The target is a 3'-5' exonuclease from Treponema.

Target sequence: MKVLWCDTETTGLKPENSGAFQVAMLFKHGMDKTKVWQRLFFLNPLDEEKGILYHEEAYETHGVKKETIEGYAKAAEVMPKIASFFLEYGKGFTDEGKFEKMYFAGYNPLFDWQHLDELFKRYTEYKMSDFFEPKLLDVLEQVKRATAMGKLNTVNKKLTTVCKSLEIPLVNAHDAMGDIEATRELAIRLQRIGVPLVL

Starting nanobody, numbered sequentially along the chain: QVKLEESGGGLVQAGGSLRLSCAASGSISDLQFIGWFRQAPGKEREFVADINLEDNSTYYADSVKGRFTIYRDNYKNTVYLQMNSLKPEDTAVYYCNAQPLFSTENYWGQGTQVTVSS

Computed backbone of the complex, before any changes:
Amino acid sequence: MKVLWCDTETTGLKPENSGAFQVAMLFKHGMDKTKVWQRLFFLNPLDEEKGILYHEEAYETHGVKKETIEGYAKAAEVMPKIASFFLEYGKGFTDEGKFEKMYFAGYNPLFDWQHLDELFKRYTEYKMSDFFEPKLLDVLEQVKRATAMGKLNTVNKKLTTVCKSLEIPLVNAHDAMGDIEATRELAIRLQRIGVPLVL
Amino acid sequence: QVKLEESGGGLVQAGGSLRLSCAASGSISDLQFIGWFRQAPGKEREFVADINLEDNSTYYADSVKGRFTIYRDNYKNTVYLQMNSLKPEDTAVYYCNAQPLFSTENYWGQGTQVTVSS
């Protein structure tokens, strides 16, 4: 099973009128430390003609100003590079370099999937289901199960709150790569106490 | 296709010590945890200890903390359970368990009997 961990920062909640401007990705293949792949992309998804806007509520979440995002390379330029990365990665560690679909993982990863899917459809010939199996590895659902089983008791289910309760360090809040690493560590810790991450 | 082979069980007097071994072989590159469960007659199987193969961190059930130590030999894919200050309540069949990450499949050894006499 090949698992790609992903976290995005977006200009809004709805993929039809907002876009991802930061995409962080992590892969670790088994326990082989030489098979670790990391990528961080910055892009400008904004397009007033297509109704892809910066929504002010997003600033409260990530603290990144519209003007900063407008300075990034355009989504039309970046999305084909991300597609090439997924194609190359899907061939990695396979017999004869044959492409194999991956599994998409994260903290509420449907959100990231939907934003990325819109960007792929707009600016490439691809969609997320060309790269990934449709069933998601969702650490937020794992946290909900752990809570229902009485193995976790926190005031809310935000990643930072849950990680703090388990003493999982988060380096630089709003660092998407740090959030992915913490999300993966959280999944591992919950599995250890009998709450596996499952499809 | 993971094979687990336990050894080191036996009979010991209360206050004594034993060391269990679990040798893992086969498709072991995807394993995340190796550890031990135990089952006393008429009871449910319960967690004892494990080791995370990624970072060598250890985790113990409260009933064994301070008495049991889990560690591994990085070169032999073997995990050891050092059991000190044994009590009659520790009498059980001890099972090696191995877990891949993100799978419901668990691998189990055949078990080794530990008997602690008073």
């Amino acid at each position: 099973m090949k698992v790609l961990w992903c976290d995005t920062e977006t200009t809004g909640l709805k993929p039809e009128n907002s876009g991802a401007f930061q995409v962080a990705m992590l892969f670790k293949h088994g326990m082989d430390k030489t098979k670790v792949w990391q990528r961080l992309f910055f892009l400008n998804p904004l397009d007033e003609e297509k109704g892809i806007l910066y929504h002010e509520e997003a600033y409260e979440t990530h603290g990144v100003k519209k003007e900063t995002i407008e300075g990034y390379a355009k989504a039309a330029e970046v999305m084909p590079k991300i597609a090439s990365f997924f194609l190359e990665y899907g061939k990695g560690f396979t017999d004869e370099g044959k492409f194999e679909k991956m599994y998409f993982a994260g903290y509420n990863p449907l959100f990231d999937w939907q934003h990325l899917d819109e960007l792929f459809k707009r600016y490439t010939e691809y969609k997320m289901s060309d790269f990934f199996e449709p069933k998601l590895l969702d650490v937020l659902e794992q946290v909900k199960r752990a809570t229902a089983m009485g193995k976790l008791n926190t005031v809310n289910k935000k990643l930072t709150t849950v990680c703090k309760s388990l003493e999982i360090p988060l380096v630089n809040a709003h660092d998407a790569m740090g959030d992915i690493e913490a999300t993966r560590e959280l999944a591992i810790r919950l599995q250890r106490i009998g709450v596996p991450l499952v499809l | 296709q993971v094979k687990l082979e336990e050894s080191g069980g036996g009979l010991v007097q209360a206050g004594g010590s034993l060391r269990l071994s679990c040798a893992a072989s086969g498709s072991i590159s995807d394993l995340q945890f190796i550890g031990w469960f135990r089952q006393a007659p008429g009871k449910e199987r319960e967690f004892v200890a494990d080791i995370n193969l990624e970072d060598n961190s250890t985790y113990y059930a409260d009933s064994v903390k301070g008495r049991f130590t889990i560690y591994r030999d990085n070169y032999k894919n073997t995990v050891y359970l050092q059991m000190n200050s044994l009590k009659p309540e520790d009498t059980a069949v001890y099972y090696c368990n191995a877990q891949p990450l993100f799978s419901t499949e668990n691998y189990w050894g055949q078990g080794t009997q530990v008997t602690v006499s008073s």

All structures and effects described here come from comparing computed models of the complex, and none has been measured.

## Candidate 1: Q32E and S57D

The binder's Q32, in CDR1, rests against target I188, while S57, in CDR2, hydrogen-bonds to target R192. Making both acidic gives a loss in predicted affinity. The complex cannot be modelled with confidence, so neither change can be singled out. The starting design remains the reference, the best design so far.

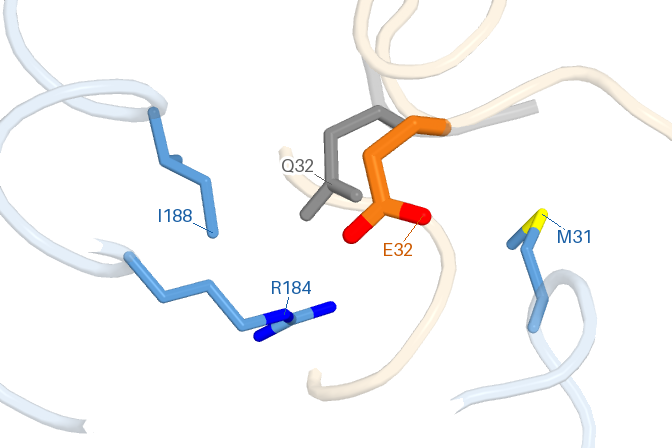
Q32E with target M31, R184 and I188, showing the old side chain in gray, the new one in orange and target residues in blue. The close-ups each come from a single predicted structure, whose polar contacts are dashed; only those that persist from model to model count as bonds in the text.

## Candidate 2: Q32E and N52S

Q32E again replaces the glutamine against target I188, this time alongside a change at CDR2 residue N52, which only grazes target I188 and R192. Predicted binding is sharply up, and this candidate becomes the reference.

The nanobody shifts on the target. E32 now lies at the edge of target G30 and M31, and S52 brushes R192. Framework residue F37 gains contact with target I193 and G194, and F47 with R192. Binder E54 gives up its salt bridges to target K28 and R184, while binder D55 moves clear of the like charge of target E185. The gain probably comes from this repositioning, since the new side chains touch so little, but their separate contributions are unknown.

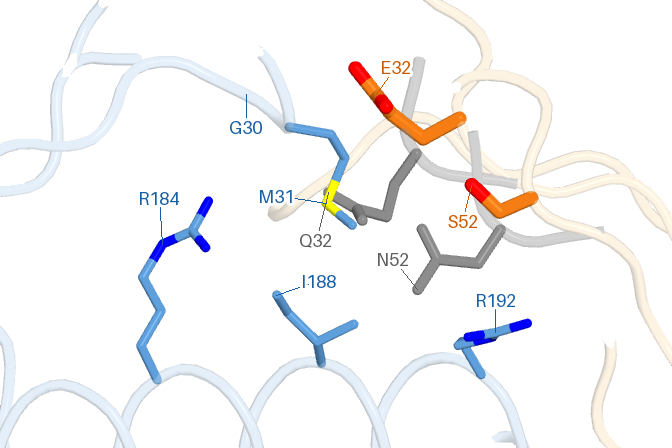
Q32E and N52S with target G30, M31, R184, I188 and R192.

## Candidate 3: F102L

In CDR3, F102 nestles among target W5, A187, I188 and L197, and its backbone hydrogen-bonds to Q191. The leucine variant is predicted to perform far worse than the reference, and no reliable binding mode emerges. Leucine is still hydrophobic, which suggests that this patch needs the size or flat face of the phenyl ring.

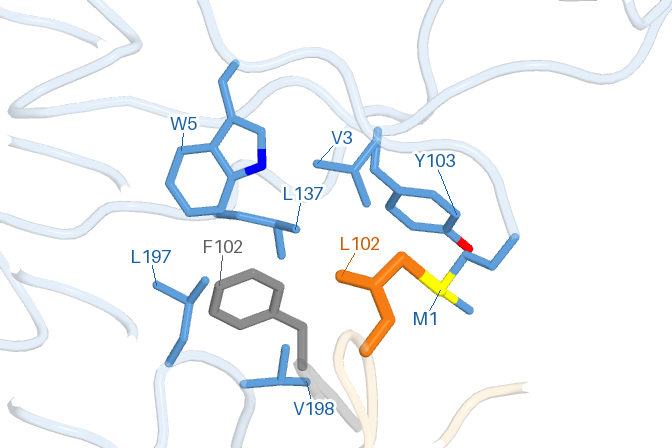
F102L with target residues including M1, V3, W5 and L197.

## Candidate 4: E54Q and F102Y

E54, in CDR2, lies against target M31 and hydrogen-bonds to the backbone of M31 and D32. It loses its charge, while F102, in the hydrophobic patch around target W5, gains a hydroxyl. With both changes, the modelled complex weakens greatly and its geometry becomes uncertain. Burying a hydroxyl among nonpolar groups may be costly, but E54Q could also be responsible.

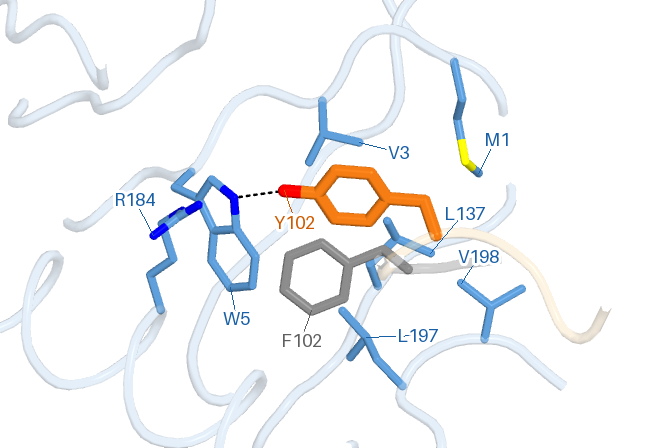
F102Y with target residues including V3, W5, R184 and L197.

## Candidate 5: D50T

D50, in CDR2, sits against target R192 and forms a salt bridge with it. For the threonine variant, predicted affinity falls steeply. There is no dependable structure to inspect, but a neutral side chain cannot keep the salt bridge, and that loss is the likely cause.

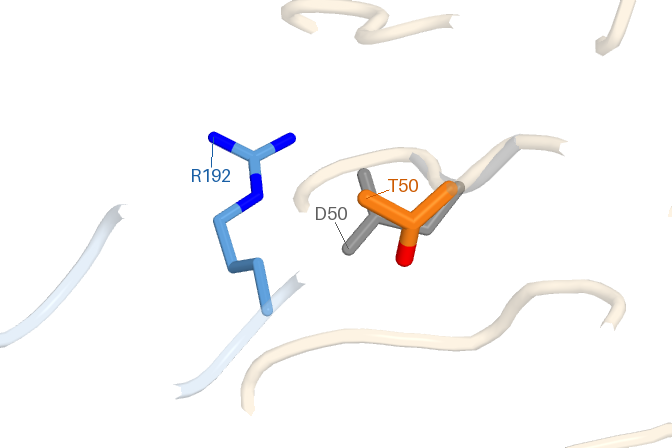
D50T laid onto the reference's pose, with target R192.

## Candidate 6: S103T

S103, in CDR3, makes only glancing contact with target V198. The prediction for threonine is a large decline from the reference, with no trustworthy placement of the binder. So light a contact does not explain the result, although a branched side chain might disturb the loop next to F102.

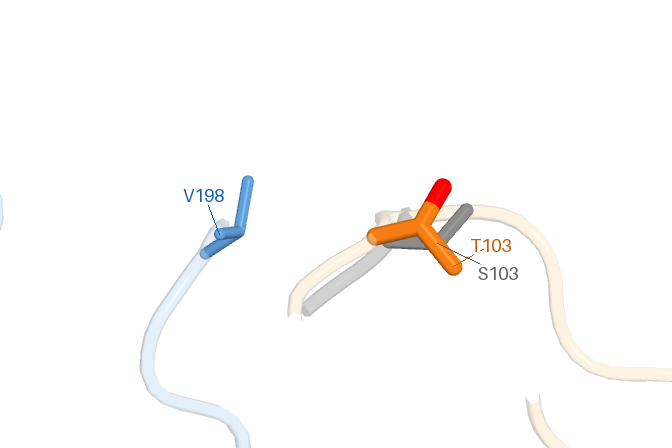
S103T with target V198.

## Candidate 7: F102V

Valine replaces the binder ring that lies among target W5, A187, I188 and L197. The result is a large loss in predicted affinity, and the binding mode is unresolved. Valine is shorter even than leucine and probably cannot span this patch.

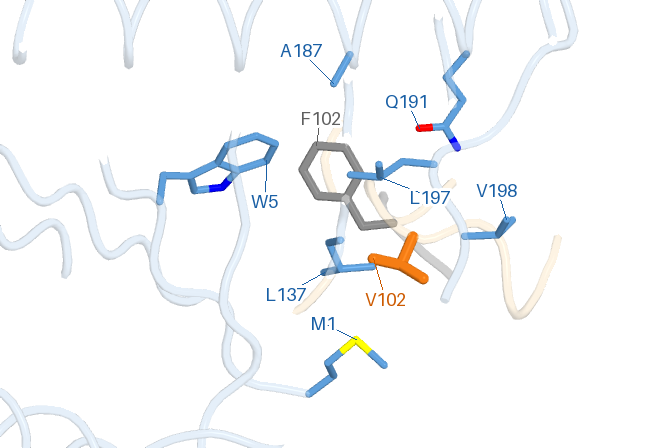
F102V with target residues including W5, A187, Q191 and L197.

## Candidate 8: E32L

Binder E32 just reaches target G30 and M31. With leucine in its place, computed binding is sharply down.

L32 settles against target I188 and the nanobody shifts. Contacts of the starting design return: binder F33 with target Q191, E54 with R184, and S57 with R192. Meanwhile binder F37 leaves target I193 and G194, and F47 leaves R192. Both glutamine and leucine at position 32 thus engage I188 in less favorable arrangements. Glutamate may help by permitting the alternative, though candidate 1 shows that it does not guarantee a gain.

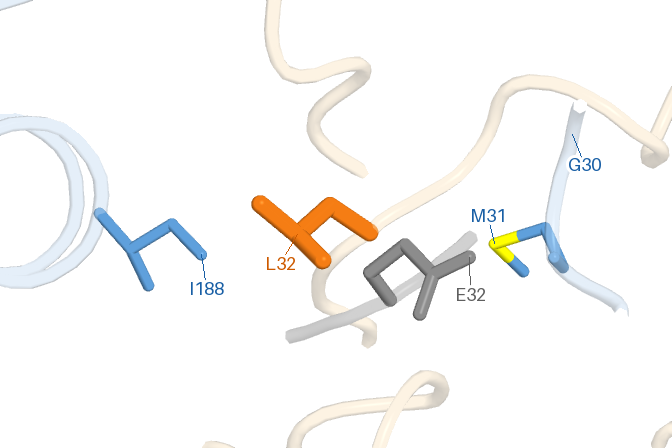
E32L with target G30, M31 and I188.

## Candidate 9: Q99L and S103L

In CDR3, Q99 lies against target Q191 and hydrogen-bonds to its side chain and backbone, while S103 skims target V198. The double leucine variant is expected to bind far worse than the reference, and its position on the target is uncertain. A leucine side chain cannot supply the hydrogen bonds of Q99, but the added bulk at 103 is also a plausible cause.

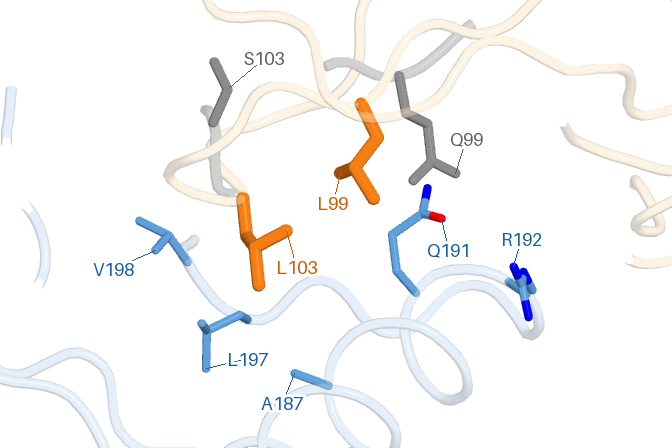
Q99L and S103L with target A187, Q191, R192, L197 and V198.

## Candidate 10: S103Y

A large aromatic residue replaces the small binder serine beside target V198. Owing to this change, the predicted complex weakens greatly, leaving no reliable contacts to examine. Every larger residue tried at 103, alone or with another change, accompanies a loss, which suggests limited room or a loop shape that depends on serine.

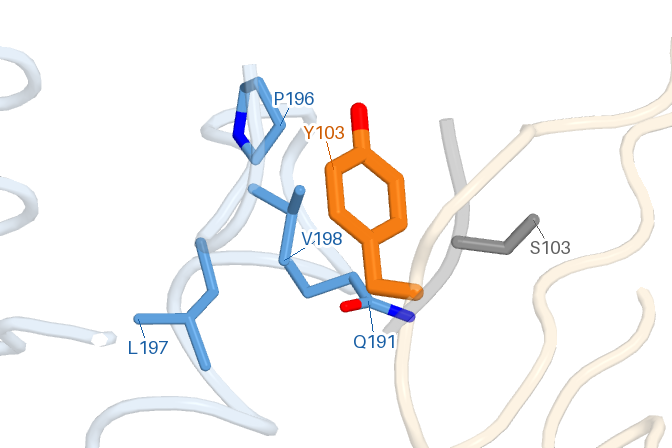
S103Y with target Q191, P196, L197 and V198.

## Candidate 11: F102W

Tryptophan enlarges the binder ring that contacts target W5, A187, I188 and L197. Modelled affinity falls far below that of the reference.

W102 keeps those neighbors and also presses against target V3 and Q191. However, binder Q99 loses a hydrogen bond to Q191, and binder L101 loses contact with I188. The larger ring appears to fit at the expense of the surrounding loop. Together with the smaller replacements, this points to a site closely matched to phenylalanine.

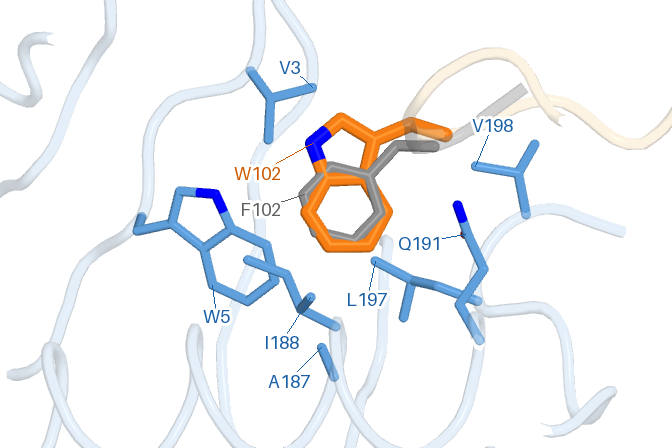
F102W with target V3, W5, A187, I188, Q191, L197 and V198.

## Candidate 12: T58Y

T58, in CDR2, has only marginal contact with target R192. Tyrosine brings a steep decline in expected affinity, and the binder cannot be placed confidently. The contacts offer no clear explanation.

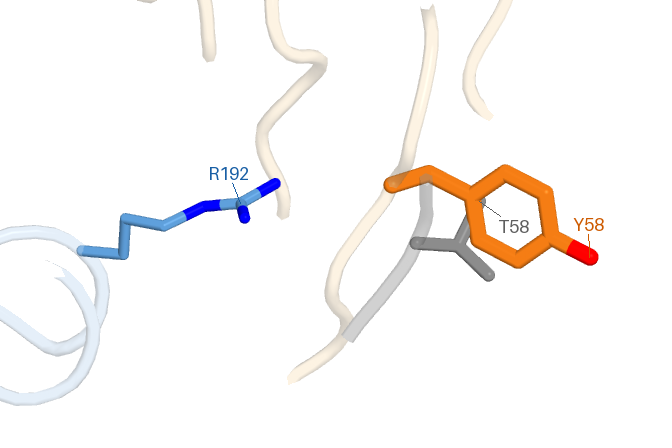
T58Y with target R192.

## Candidate 13: P100I

P100, in CDR3, hydrogen-bonds through its backbone to target Q191. Isoleucine gives a gain in predicted affinity, and the change is carried into the reference. I100 makes the same backbone bond and adds no contact, so the contacts do not account for the gain. Removing proline's ring constraint may let the loop settle more comfortably.

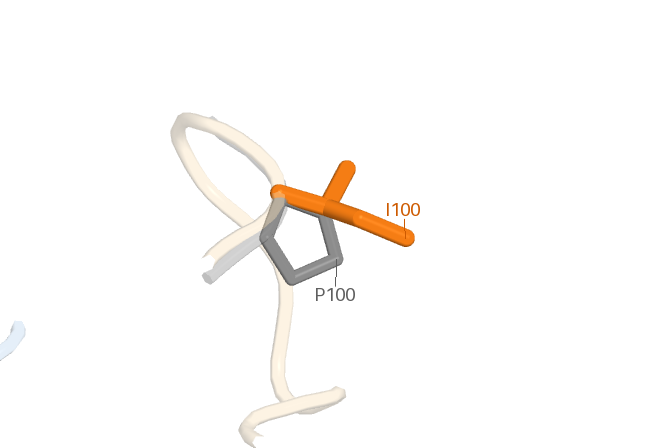
P100I, with no target residue close enough to be drawn.

## Candidate 14: Y59L

Y59, in CDR2, leans on target R189 and I193. With leucine, computed binding is up, and this candidate becomes the reference. L59 keeps R189 and exchanges I193 for R192. A compact aliphatic side chain may fit better against the hydrocarbon stems of these arginines than the tyrosine ring does.

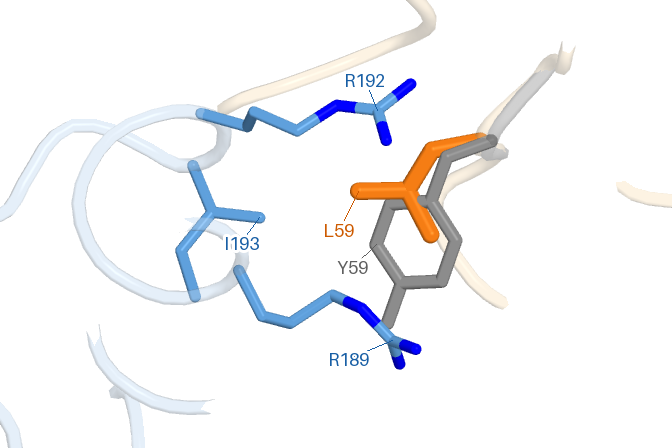
Y59L with target R189, R192 and I193.

## Candidate 15: L101Y

L101, in CDR3, contacts target G30 and I188. In the prediction, the tyrosine variant performs far worse than the reference.

Y101 retains I188 and reaches target R184, with which it forms a hydrogen bond, and the backbone of binder S29 bonds to target K33. But the backbones of I100 and F102 lose their bonds to target Q191, and Q99 loses its bond to the backbone of target R192. The new interactions apparently cannot repay the loosening of this central network.

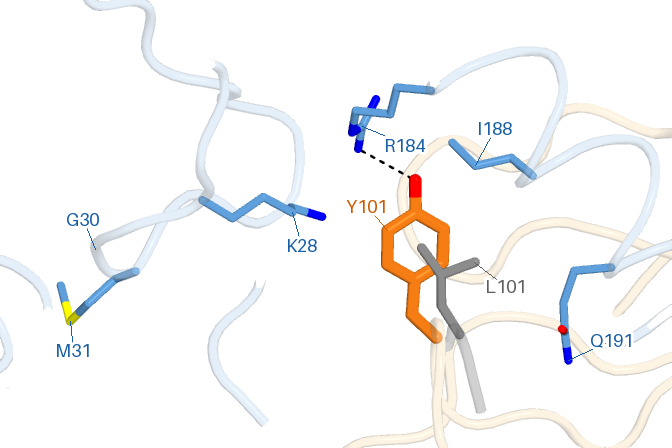
L101Y with target K28, G30, M31, R184, I188 and Q191.

## Candidate 16: S57D

In the reference, binder S57 only brushes target R192. With aspartate there, the modelled complex stays about as strong as before, and the change is not kept.

D57 forms a salt bridge and a backbone hydrogen bond with R192. Elsewhere, binder L101 gains contact with target M31, while binder T104 loses target L199. Because binder D50 already pairs with R192, another carboxylate may earn little beyond the cost of shedding its water. The change is tolerated here, so the loss in candidate 1 may reflect its different context.

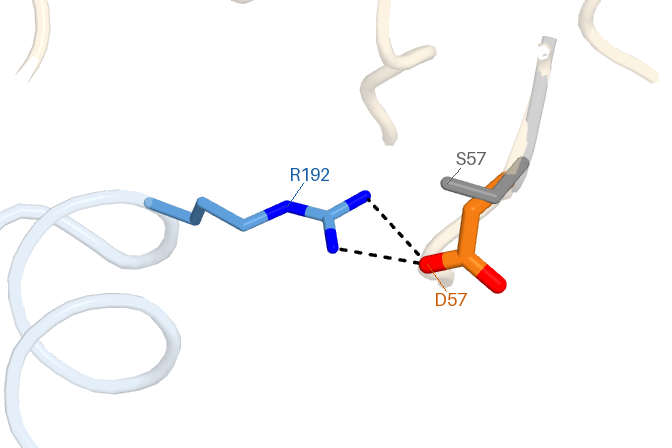
S57D with target R192.

## What the target asks of a binder

The best design is candidate 14, which carries Q32E, N52S, Y59L and P100I. It is predicted to bind far better than the starting design, and its interface is modelled with confidence.

Final sequence: QVKLEESGGGLVQAGGSLRLSCAASGSISDLEFIGWFRQAPGKEREFVADISLEDNSTLYADSVKGRFTIYRDNYKNTVYLQMNSLKPEDTAVYYCNAQILFSTENYWGQGTQVTVSS

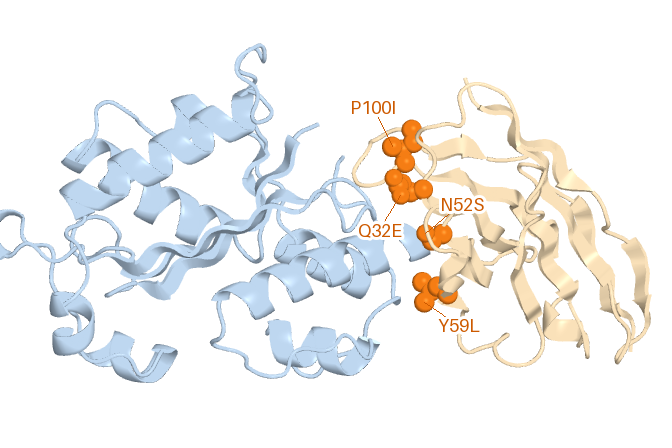
The whole final complex, with the target in pale blue, the binder in pale orange and side chains that differ from the start as orange spheres.

The predictions favor a binder that grips the target helix bearing I188, Q191, R192 and I193. Around R192, they favor an acidic residue at binder position 50 and leucine over tyrosine at 59. The binder's aromatic F33, F37 and F47 cover the helix and its end, with the framework rings engaged in the arrangement that appears with E32 and S52 together.

In CDR3, they favor phenylalanine at 102 for the hydrophobic patch around target W5 and L197, isoleucine over proline at 100, leucine at 101 and a small serine at 103. Hydrogen bonds to target Q191, from Q99 and the backbone at 100 and 102, appear worth preserving.

The changes to avoid, by these predictions, are removing the charge at 50, placing leucine at 32, shrinking or enlarging the side chain at 102, and adding bulk at 58, 101 or 103. An extra contact is not expected to help when it displaces the CDR3 hydrogen bonds or the framework packing.